Our starting design is a nanobody set against the bacterial ribosomal RNA small subunit methyltransferase E.

Target sequence: MHRFFIAPDVLRHDHIALTDEILRHMAVLRLARGAEILLLDGLGNLCHCRIDHLDRKSGSAMVLSRCTQQETAFPVELMQALPKADKMELVLQKGTELGITGFTPLQTSRSVPRLKPERETQRHQRWLRIIREAARQCRRPLLPSLAAIRPLDEALGQCRSELRLMLWEEGSQPLDAVLPERIPAGAAVLIGPEGGFSREEAETARQHGFVPVLFGPRILRSETAGFAAATILQYRYGDLAGRV

Starting nanobody: QVQLVESGGGVVQPGRSLRLSCAASGSIYSAYIVGWYRQAPGKQRELVASIYTLIDATNYADSVKGRFTISRDNSKNTMYLQMNSLKPEDTAVYYCYALVRDINGRGGYQLTDYWGQGTQVTVSS

Backbone model:
Amino acid sequence: MHRFFIAPDVLRHDHIALTDEILRHMAVLRLARGAEILLLDGLGNLCHCRIDHLDRKSGSAMVLSRCTQQETAFPVELMQALPKADKMELVLQKGTELGITGFTPLQTSRSVPRLKPERETQRHQRWLRIIREAARQCRRPLLPSLAAIRPLDEALGQCRSELRLMLWEEGSQPLDAVLPERIPAGAAVLIGPEGGFSREEAETARQHGFVPVLFGPRILRSETAGFAAATILQYRYGDLAGRV
Amino acid sequence: QVQLVESGGGVVQPGRSLRLSCAASGSIYSAYIVGWYRQAPGKQRELVASIYTLIDATNYADSVKGRFTISRDNSKNTMYLQMNSLKPEDTAVYYCYALVRDINGRGGYQLTDYWGQGTQVTVSS
């Protein structure tokens, strides 16, 4: 059954007007009147619907049933320094699939430069589409958030996660020594760009409670490290352990 | 955790324009819904405009469509409501709103509504 995301206020009606984006996707999928679909708000609400009208420029669906799904993922914020080129797309795609619950893109001294405001807005919209597509594909009912790009210092000061990890070799501790036995309230994972953090940046992160760690004995690429950490945390505290 | 502060309200003549601003503090970056509500004297609070951030969708009350525009500037953590062609029936207290997924302290999430204190808009001849 095909899945589509729609605004929460639209999802509350028993008869739902379909958006232009959904209509374009349905045309590609060759869906017709009478087909059944799932409409989701990305907040845990799902509607099982049947398409009752479908024209070139408009469509509607009737709600057959409603349900809610709770987030099963452990809260993990990925604080990712902007990587080169299209590597952020891999971070978002795989991070969504592996249970990242919020993405915070960072500007650091060694990250790629920001785009002009109009191009930045277009890139942000593209990143949201990548997250939605990944969530549809892996059947994730709650969408991870995507913050605007922030300077590192600002993001560090706004972090509210209990467990704070920084991928940084100098002064690192074994991960087993840092991860608490009890489930923490949530975690943040701080990942540098290809060139790493500066020493000043790493010290600032330590001052905000970020503990330097390594994820195993091999050097991970910047775009790999974040969702590798998410996998470990979701196994230890979240839904990858297969707990029933 | 999140504080919302409105500004830009005032008294204007019909047909004029106002721009409301909402400055946010805290973790508004993870908001799923941001928007504006209003409450006229003796009436229920009603939606004026909203943005559902996860699909970048906007929604407007029928009474303001074509006259009002919601926008945001993520670099300033600020949301705006541009109100053109104001009418006496637009007179109300306008509230900034955000729906945020907060960490609930038990390894999970909760959805939390945040409201500003409101700013008065008066349209009178």

Numbering runs sequentially along each chain, with no antibody scheme. The structures are computed, and every binding verdict comes from a prediction about the interface, not a measurement.

All three loops reach the target. In CDR1, Tyr29 lies against the target's Ala147, Arg150 and Gln158 and hydrogen-bonds to Glu154, while Tyr32 bonds to the backbone of Leu143. In CDR2, Tyr52 and Ile55 meet the target's N-terminal stretch around Ala7. In CDR3, Ile103 and Tyr109 rest on the target's Pro75. This design is our first template, and all swaps are in the nanobody.

## Round 1: Positions 29 and 108

We change tyrosine 29 to arginine and glycine 108 to tyrosine, and predicted affinity is far lower. The variant has no reliable placement. Arginine gives up the ring and could be repelled by the target's Arg150, but the added bulk at 108 may also matter.

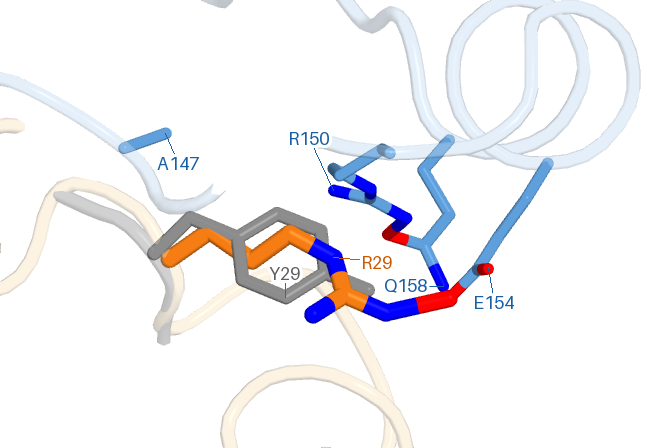
Tyrosine 29 to arginine near the target's Arg150 and Glu154, with the old side chain gray, the new one orange and target residues blue. The close-ups each come from a single predicted structure, whose polar contacts are dashed; the text follows the consensus of the predictions, so the two can differ.

## Round 2: CDR1 and CDR3

Next come glycine 26 to serine, tyrosine 29 to phenylalanine, glycine 108 to leucine and tyrosine 109 to phenylalanine. The set comes out behind in the prediction. Removing the tyrosine hydroxyls loses hydrogen bonds to the target's Glu154 and Thr101, and both rings pack less, which plausibly contributes. Ser26 and Leu108 offer little contact in return.

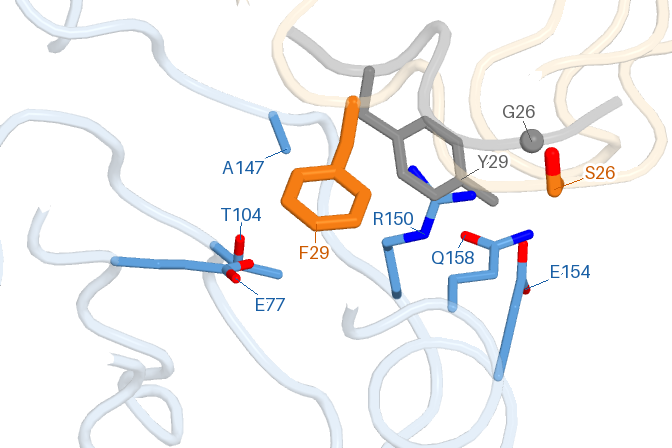
Tyrosine 29 to phenylalanine and glycine 26 to serine, with the target's Ala147, Glu154 and Gln158.

## Round 3: CDR1 and CDR2

Changing tyrosine 29 to lysine, tyrosine 52 to methionine and asparagine 59 to alanine is predicted to be severely damaging. No trustworthy arrangement emerges. The old side chains bonded to the target's Glu154, Asp41 backbone and Asp9, respectively, so perhaps too many anchors go at once.

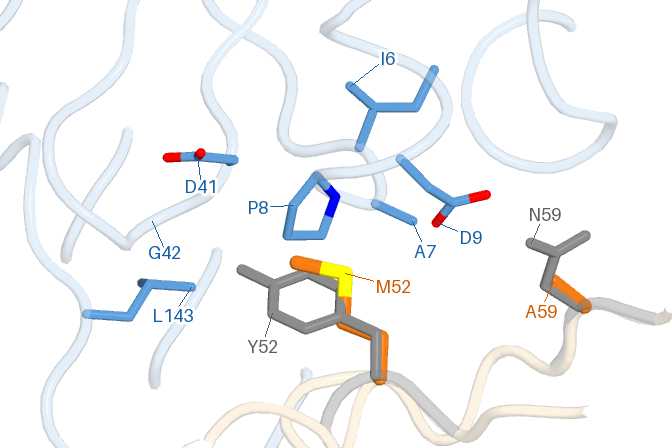
Tyrosine 52 to methionine and asparagine 59 to alanine, laid onto the earlier pose beside the target's Pro8, Asp9 and Asp41.

## Round 4: CDR2 and CDR3

Aspartate 56 to lysine, isoleucine 103 to glutamine and tyrosine 109 to isoleucine together are expected to reduce affinity sharply. Asp56 had bonded to the target's Gln125, and the other two covered Pro75. With the new position uncertain, we cannot say which swap is responsible.

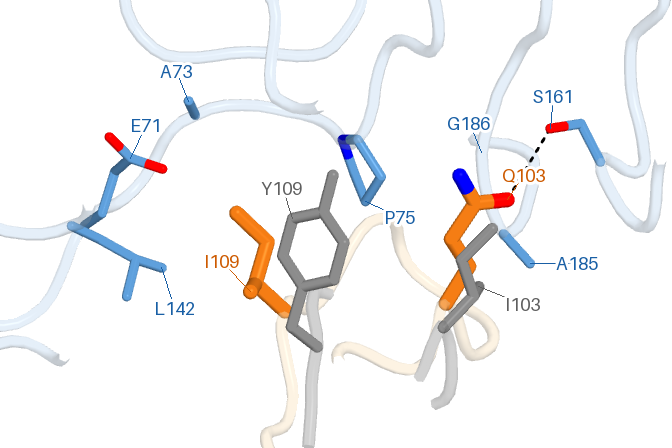
Tyrosine 109 to isoleucine and isoleucine 103 to glutamine, near the target's Pro75 and Ala185.

## Round 5: Positions 52, 53 and 109

Here we try tyrosine 52 to asparagine, threonine 53 to isoleucine and tyrosine 109 to proline. The combination is computed to be highly unfavorable, with no convincing fit. Thr53 only grazed the target, so losing the rings against its Pro8 and Pro75 is the more tempting explanation.

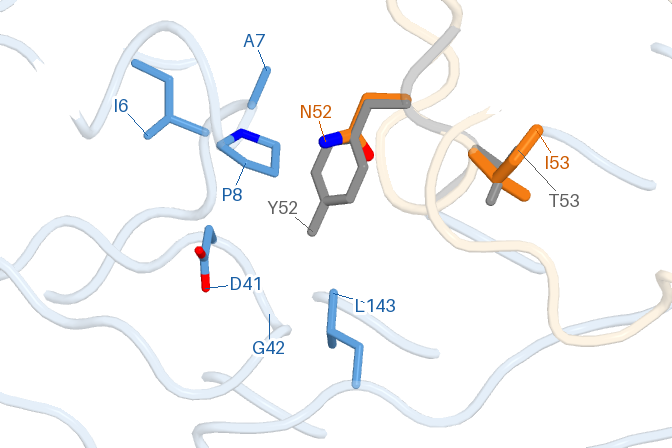
Tyrosine 52 to asparagine and threonine 53 to isoleucine, overlaid on the earlier pose near the target's Ala7, Pro8 and Asp41.

## Round 6: CDR1 and position 107

With glycine 26 to leucine, tyrosine 29 to asparagine, tyrosine 32 to lysine and glycine 107 to arginine, the design falls far behind in the prediction. It cannot be placed with confidence. CDR1 loses both rings, including the one on the target's Leu43, and replacing glycines may restrict the loops.

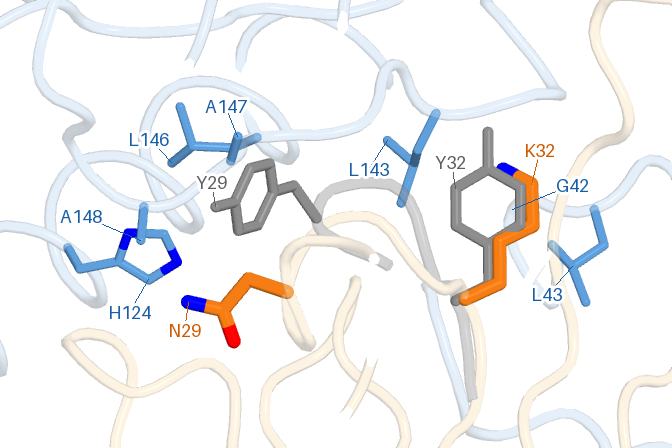
Tyrosine 29 to asparagine and tyrosine 32 to lysine, set onto the earlier pose by the target's Leu43, Leu143 and Ala147.

## Round 7: Positions 33, 103 and 109

Now take isoleucine 33 to glutamine, isoleucine 103 to valine and tyrosine 109 to aspartate. Predicted affinity is much lower, and the binding geometry is unresolved. One possibility is that aspartate brings negative charge beside the target's Glu71, where the tyrosine ring had rested.

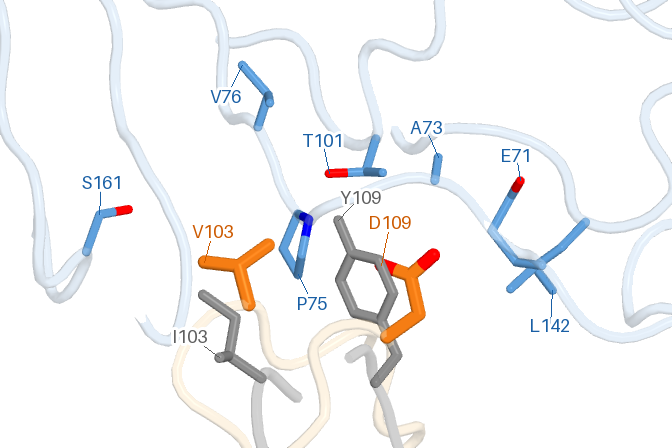
Tyrosine 109 to aspartate and isoleucine 103 to valine, around the target's Glu71, Pro75 and Thr101.

## Round 8: Positions 54 and 55

Leucine 54 to asparagine and isoleucine 55 to phenylalanine are together expected to enhance affinity. Asn54 keeps the backbone bond to the target's Arg132 and adds a bond to the Pro144 backbone. Phe55 retains isoleucine's contacts with the target's Ile6, Ala7 and Arg132 and extends to Phe5, Pro8, Asp41 and Leu143, suggesting a site with room for a ring. The nanobody's Tyr52 and Asn59 lose their hydrogen bonds, but the pair of swaps enters the template.

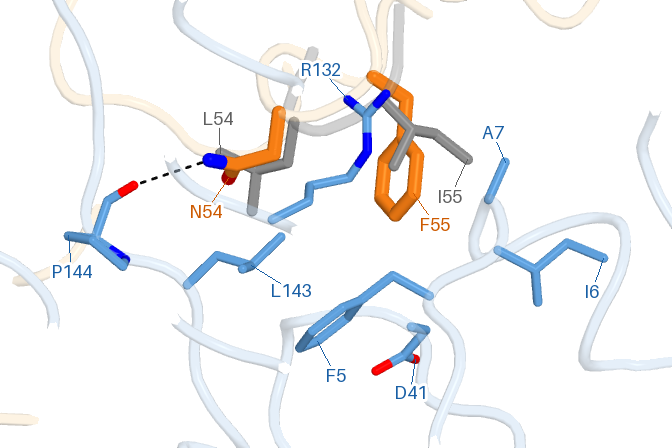
Isoleucine 55 to phenylalanine and leucine 54 to asparagine, among the target's Phe5, Arg132, Leu143 and Pro144.

## Round 9: Across the three loops

Serine 27 to isoleucine, tyrosine 52 to histidine and leucine 111 to glycine are predicted to be very damaging. The old residues touched the target at Gln158, at Pro8 and Asp9, and at Leu43, respectively. A smaller ring and a missing leucine could weaken that packing, though there is no dependable structure to check.

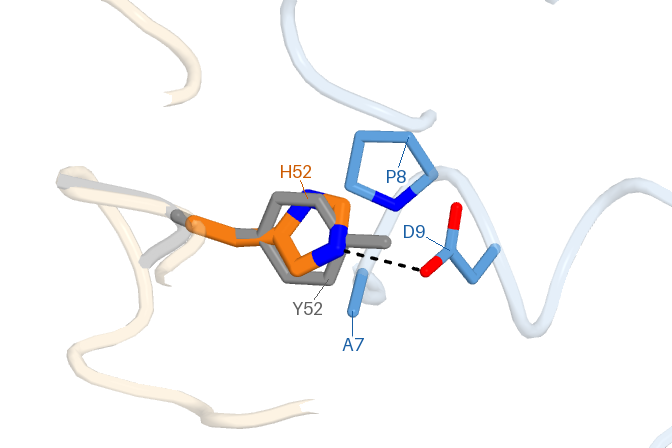
Tyrosine 52 to histidine beside the target's Ala7, Pro8 and Asp9.

## Round 10: Within CDR3

We change arginine 101 to leucine, glycine 105 to proline and tyrosine 109 to isoleucine, and come out ahead in the prediction. Arg101 had bonded to the target's backbone but sat near its Arg140, so leucine may relieve repulsion. Ile109 gives up tyrosine's bond to the target's Glu71 and packs against Pro75 and Thr101, while Pro105 only brushes Ala185. All three carry forward, including the isoleucine that accompanied a loss in round 4.

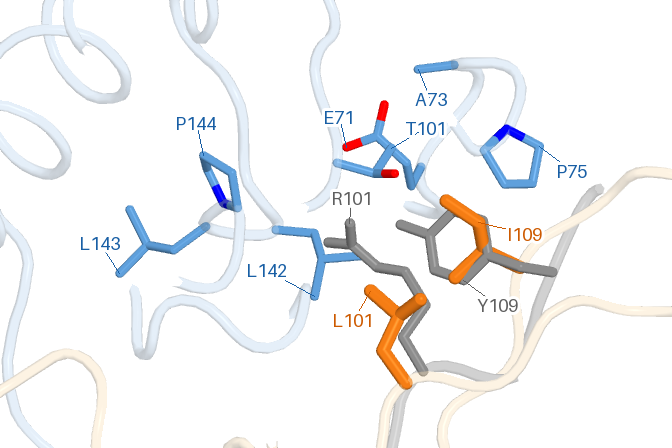
Tyrosine 109 to isoleucine and arginine 101 to leucine, with the target's Pro75, Thr101 and Leu142.

## Round 11: Positions 30, 105 and 108

After serine 30 to histidine, proline 105 to leucine and glycine 108 to isoleucine, predicted affinity is about the same. His30 gains bonds to the target's Glu77, Thr104 and Ser145, whereas Leu105 and Ile108 find no lasting partner. The contacts do not explain why this brings no gain, and the template stands.

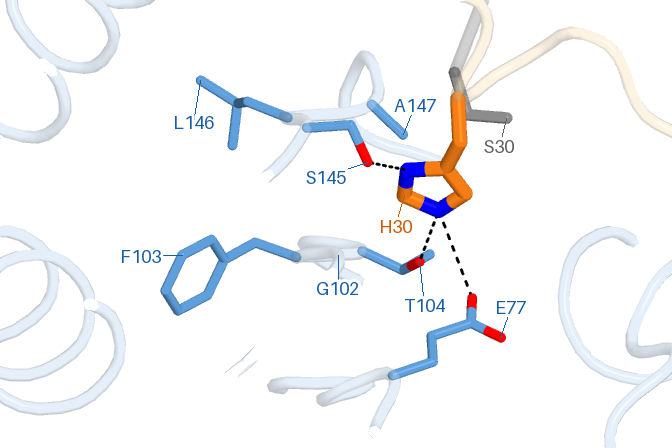
Serine 30 to histidine near the target's Glu77, Thr104 and Ser145.

## Round 12: Positions 29, 32, 99 and 103

Tyrosine 29 to phenylalanine, tyrosine 32 to glutamine, leucine 99 to lysine and isoleucine 103 to proline are computed to be favorable as a group. Phe29 stays on the target's Arg150 and, unlike in round 2, has no hydrogen bond to forfeit. Gln32 preserves the bond to the target's Leu143 backbone. Lys99 and Pro103 lose contacts, but the nanobody's Leu101 and Ile109 settle onto the target's Leu142, which may compensate. This becomes the template.

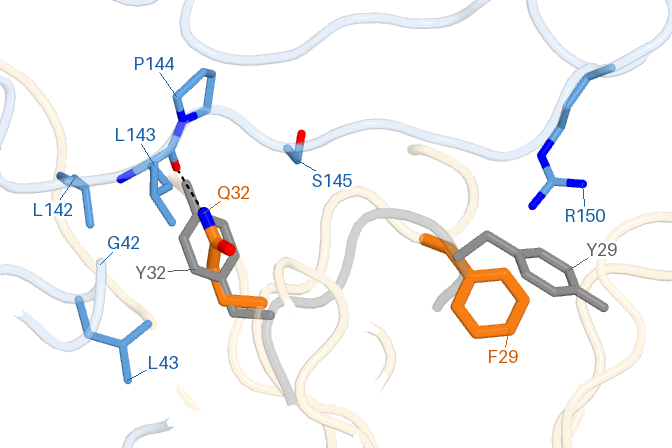
Tyrosine 32 to glutamine and tyrosine 29 to phenylalanine, with the target's Leu43, Leu143 and Arg150.

## Round 13: Positions 28, 30 and 108

Swapping isoleucine 28 to threonine, serine 30 to proline and glycine 108 to arginine is predicted to be advantageous. Where glycine only skimmed the surface, Arg108 bonds to the target's backbone at Thr72 and Tyr237. Pro30 packs on the target's Ser145 and Ala147, while Thr28 makes only glancing contact. The nanobody's Phe29 now meets the target's Val76, Glu77 and Thr101, suggesting that CDR1 has shifted. We keep all three swaps.

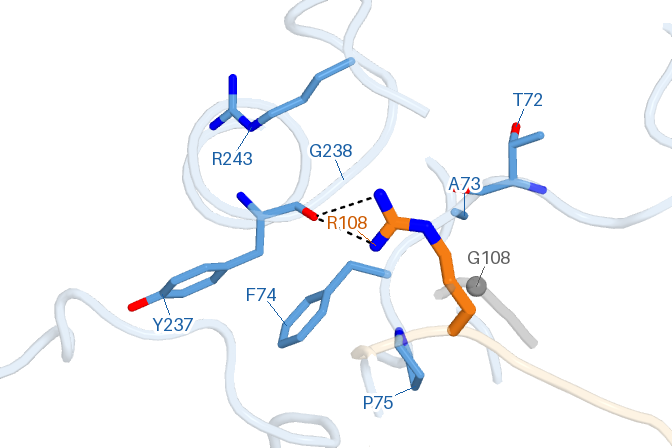
Glycine 108 to arginine beside the target's Thr72 and Tyr237.

## Round 14: Positions 29, 107 and 111

Phenylalanine 29 to proline, glycine 107 to tyrosine and leucine 111 to phenylalanine are expected to reduce affinity greatly. Neither Pro29 nor Tyr107 holds onto the target, while Phe111 keeps leucine's contacts with the target's Leu43 and Leu142. Losing the ring at 29 is a likely contributor, and the nanobody's Asn77 also loses a bond to the target's Arg150.

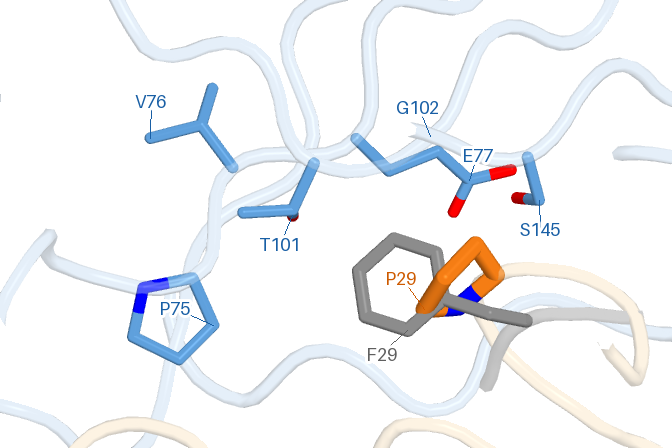
Phenylalanine 29 to proline near the target's Val76, Glu77 and Thr101.

## What this target asks for

The best design is the round 13 template, combining the swaps of rounds 8, 10, 12 and 13. Its predicted affinity is far higher than the start's, and its interface is modelled with confidence.

Final nanobody: QVQLVESGGGVVQPGRSLRLSCAASGSTFPAQIVGWYRQAPGKQRELVASIYTNFDATNYADSVKGRFTISRDNSKNTMYLQMNSLKPEDTAVYYCYAKVLDPNPRGRIQLTDYWGQGTQVTVSS

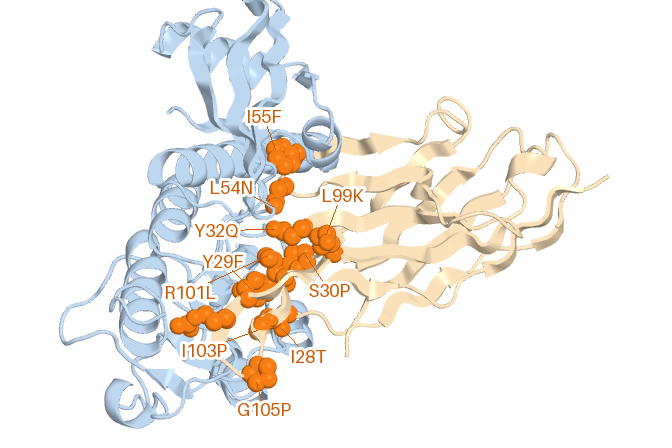
The whole final complex, with the target pale blue, the nanobody pale orange and side chains that differ from the start as orange spheres.

Every round combines swaps, so lessons about single positions remain inferences. The predictions favor aromatic rings at nanobody positions 29, 52 and 55, with Phe29 near the target's Val76, Tyr52 on its Pro8, and Phe55 between its N-terminal stretch and Leu143. They favor nonpolar CDR3 residues at 101, 103, 109 and 111 over the target's Leu43, Pro75 and Leu142, and a compact proline at 30.

Polar groups suit places where they can bond to the target, as Gln32 and Arg108 do with its backbone and Asp56 does with Gln125. Asn54 also bonds to Arg132 through its own backbone.

The predictions argue against removing the ring at 29, replacing Tyr52, adding bulk at Gly107, or putting aspartate or proline at 109. Positive charge at 101, near the target's Arg140, also looks best avoided.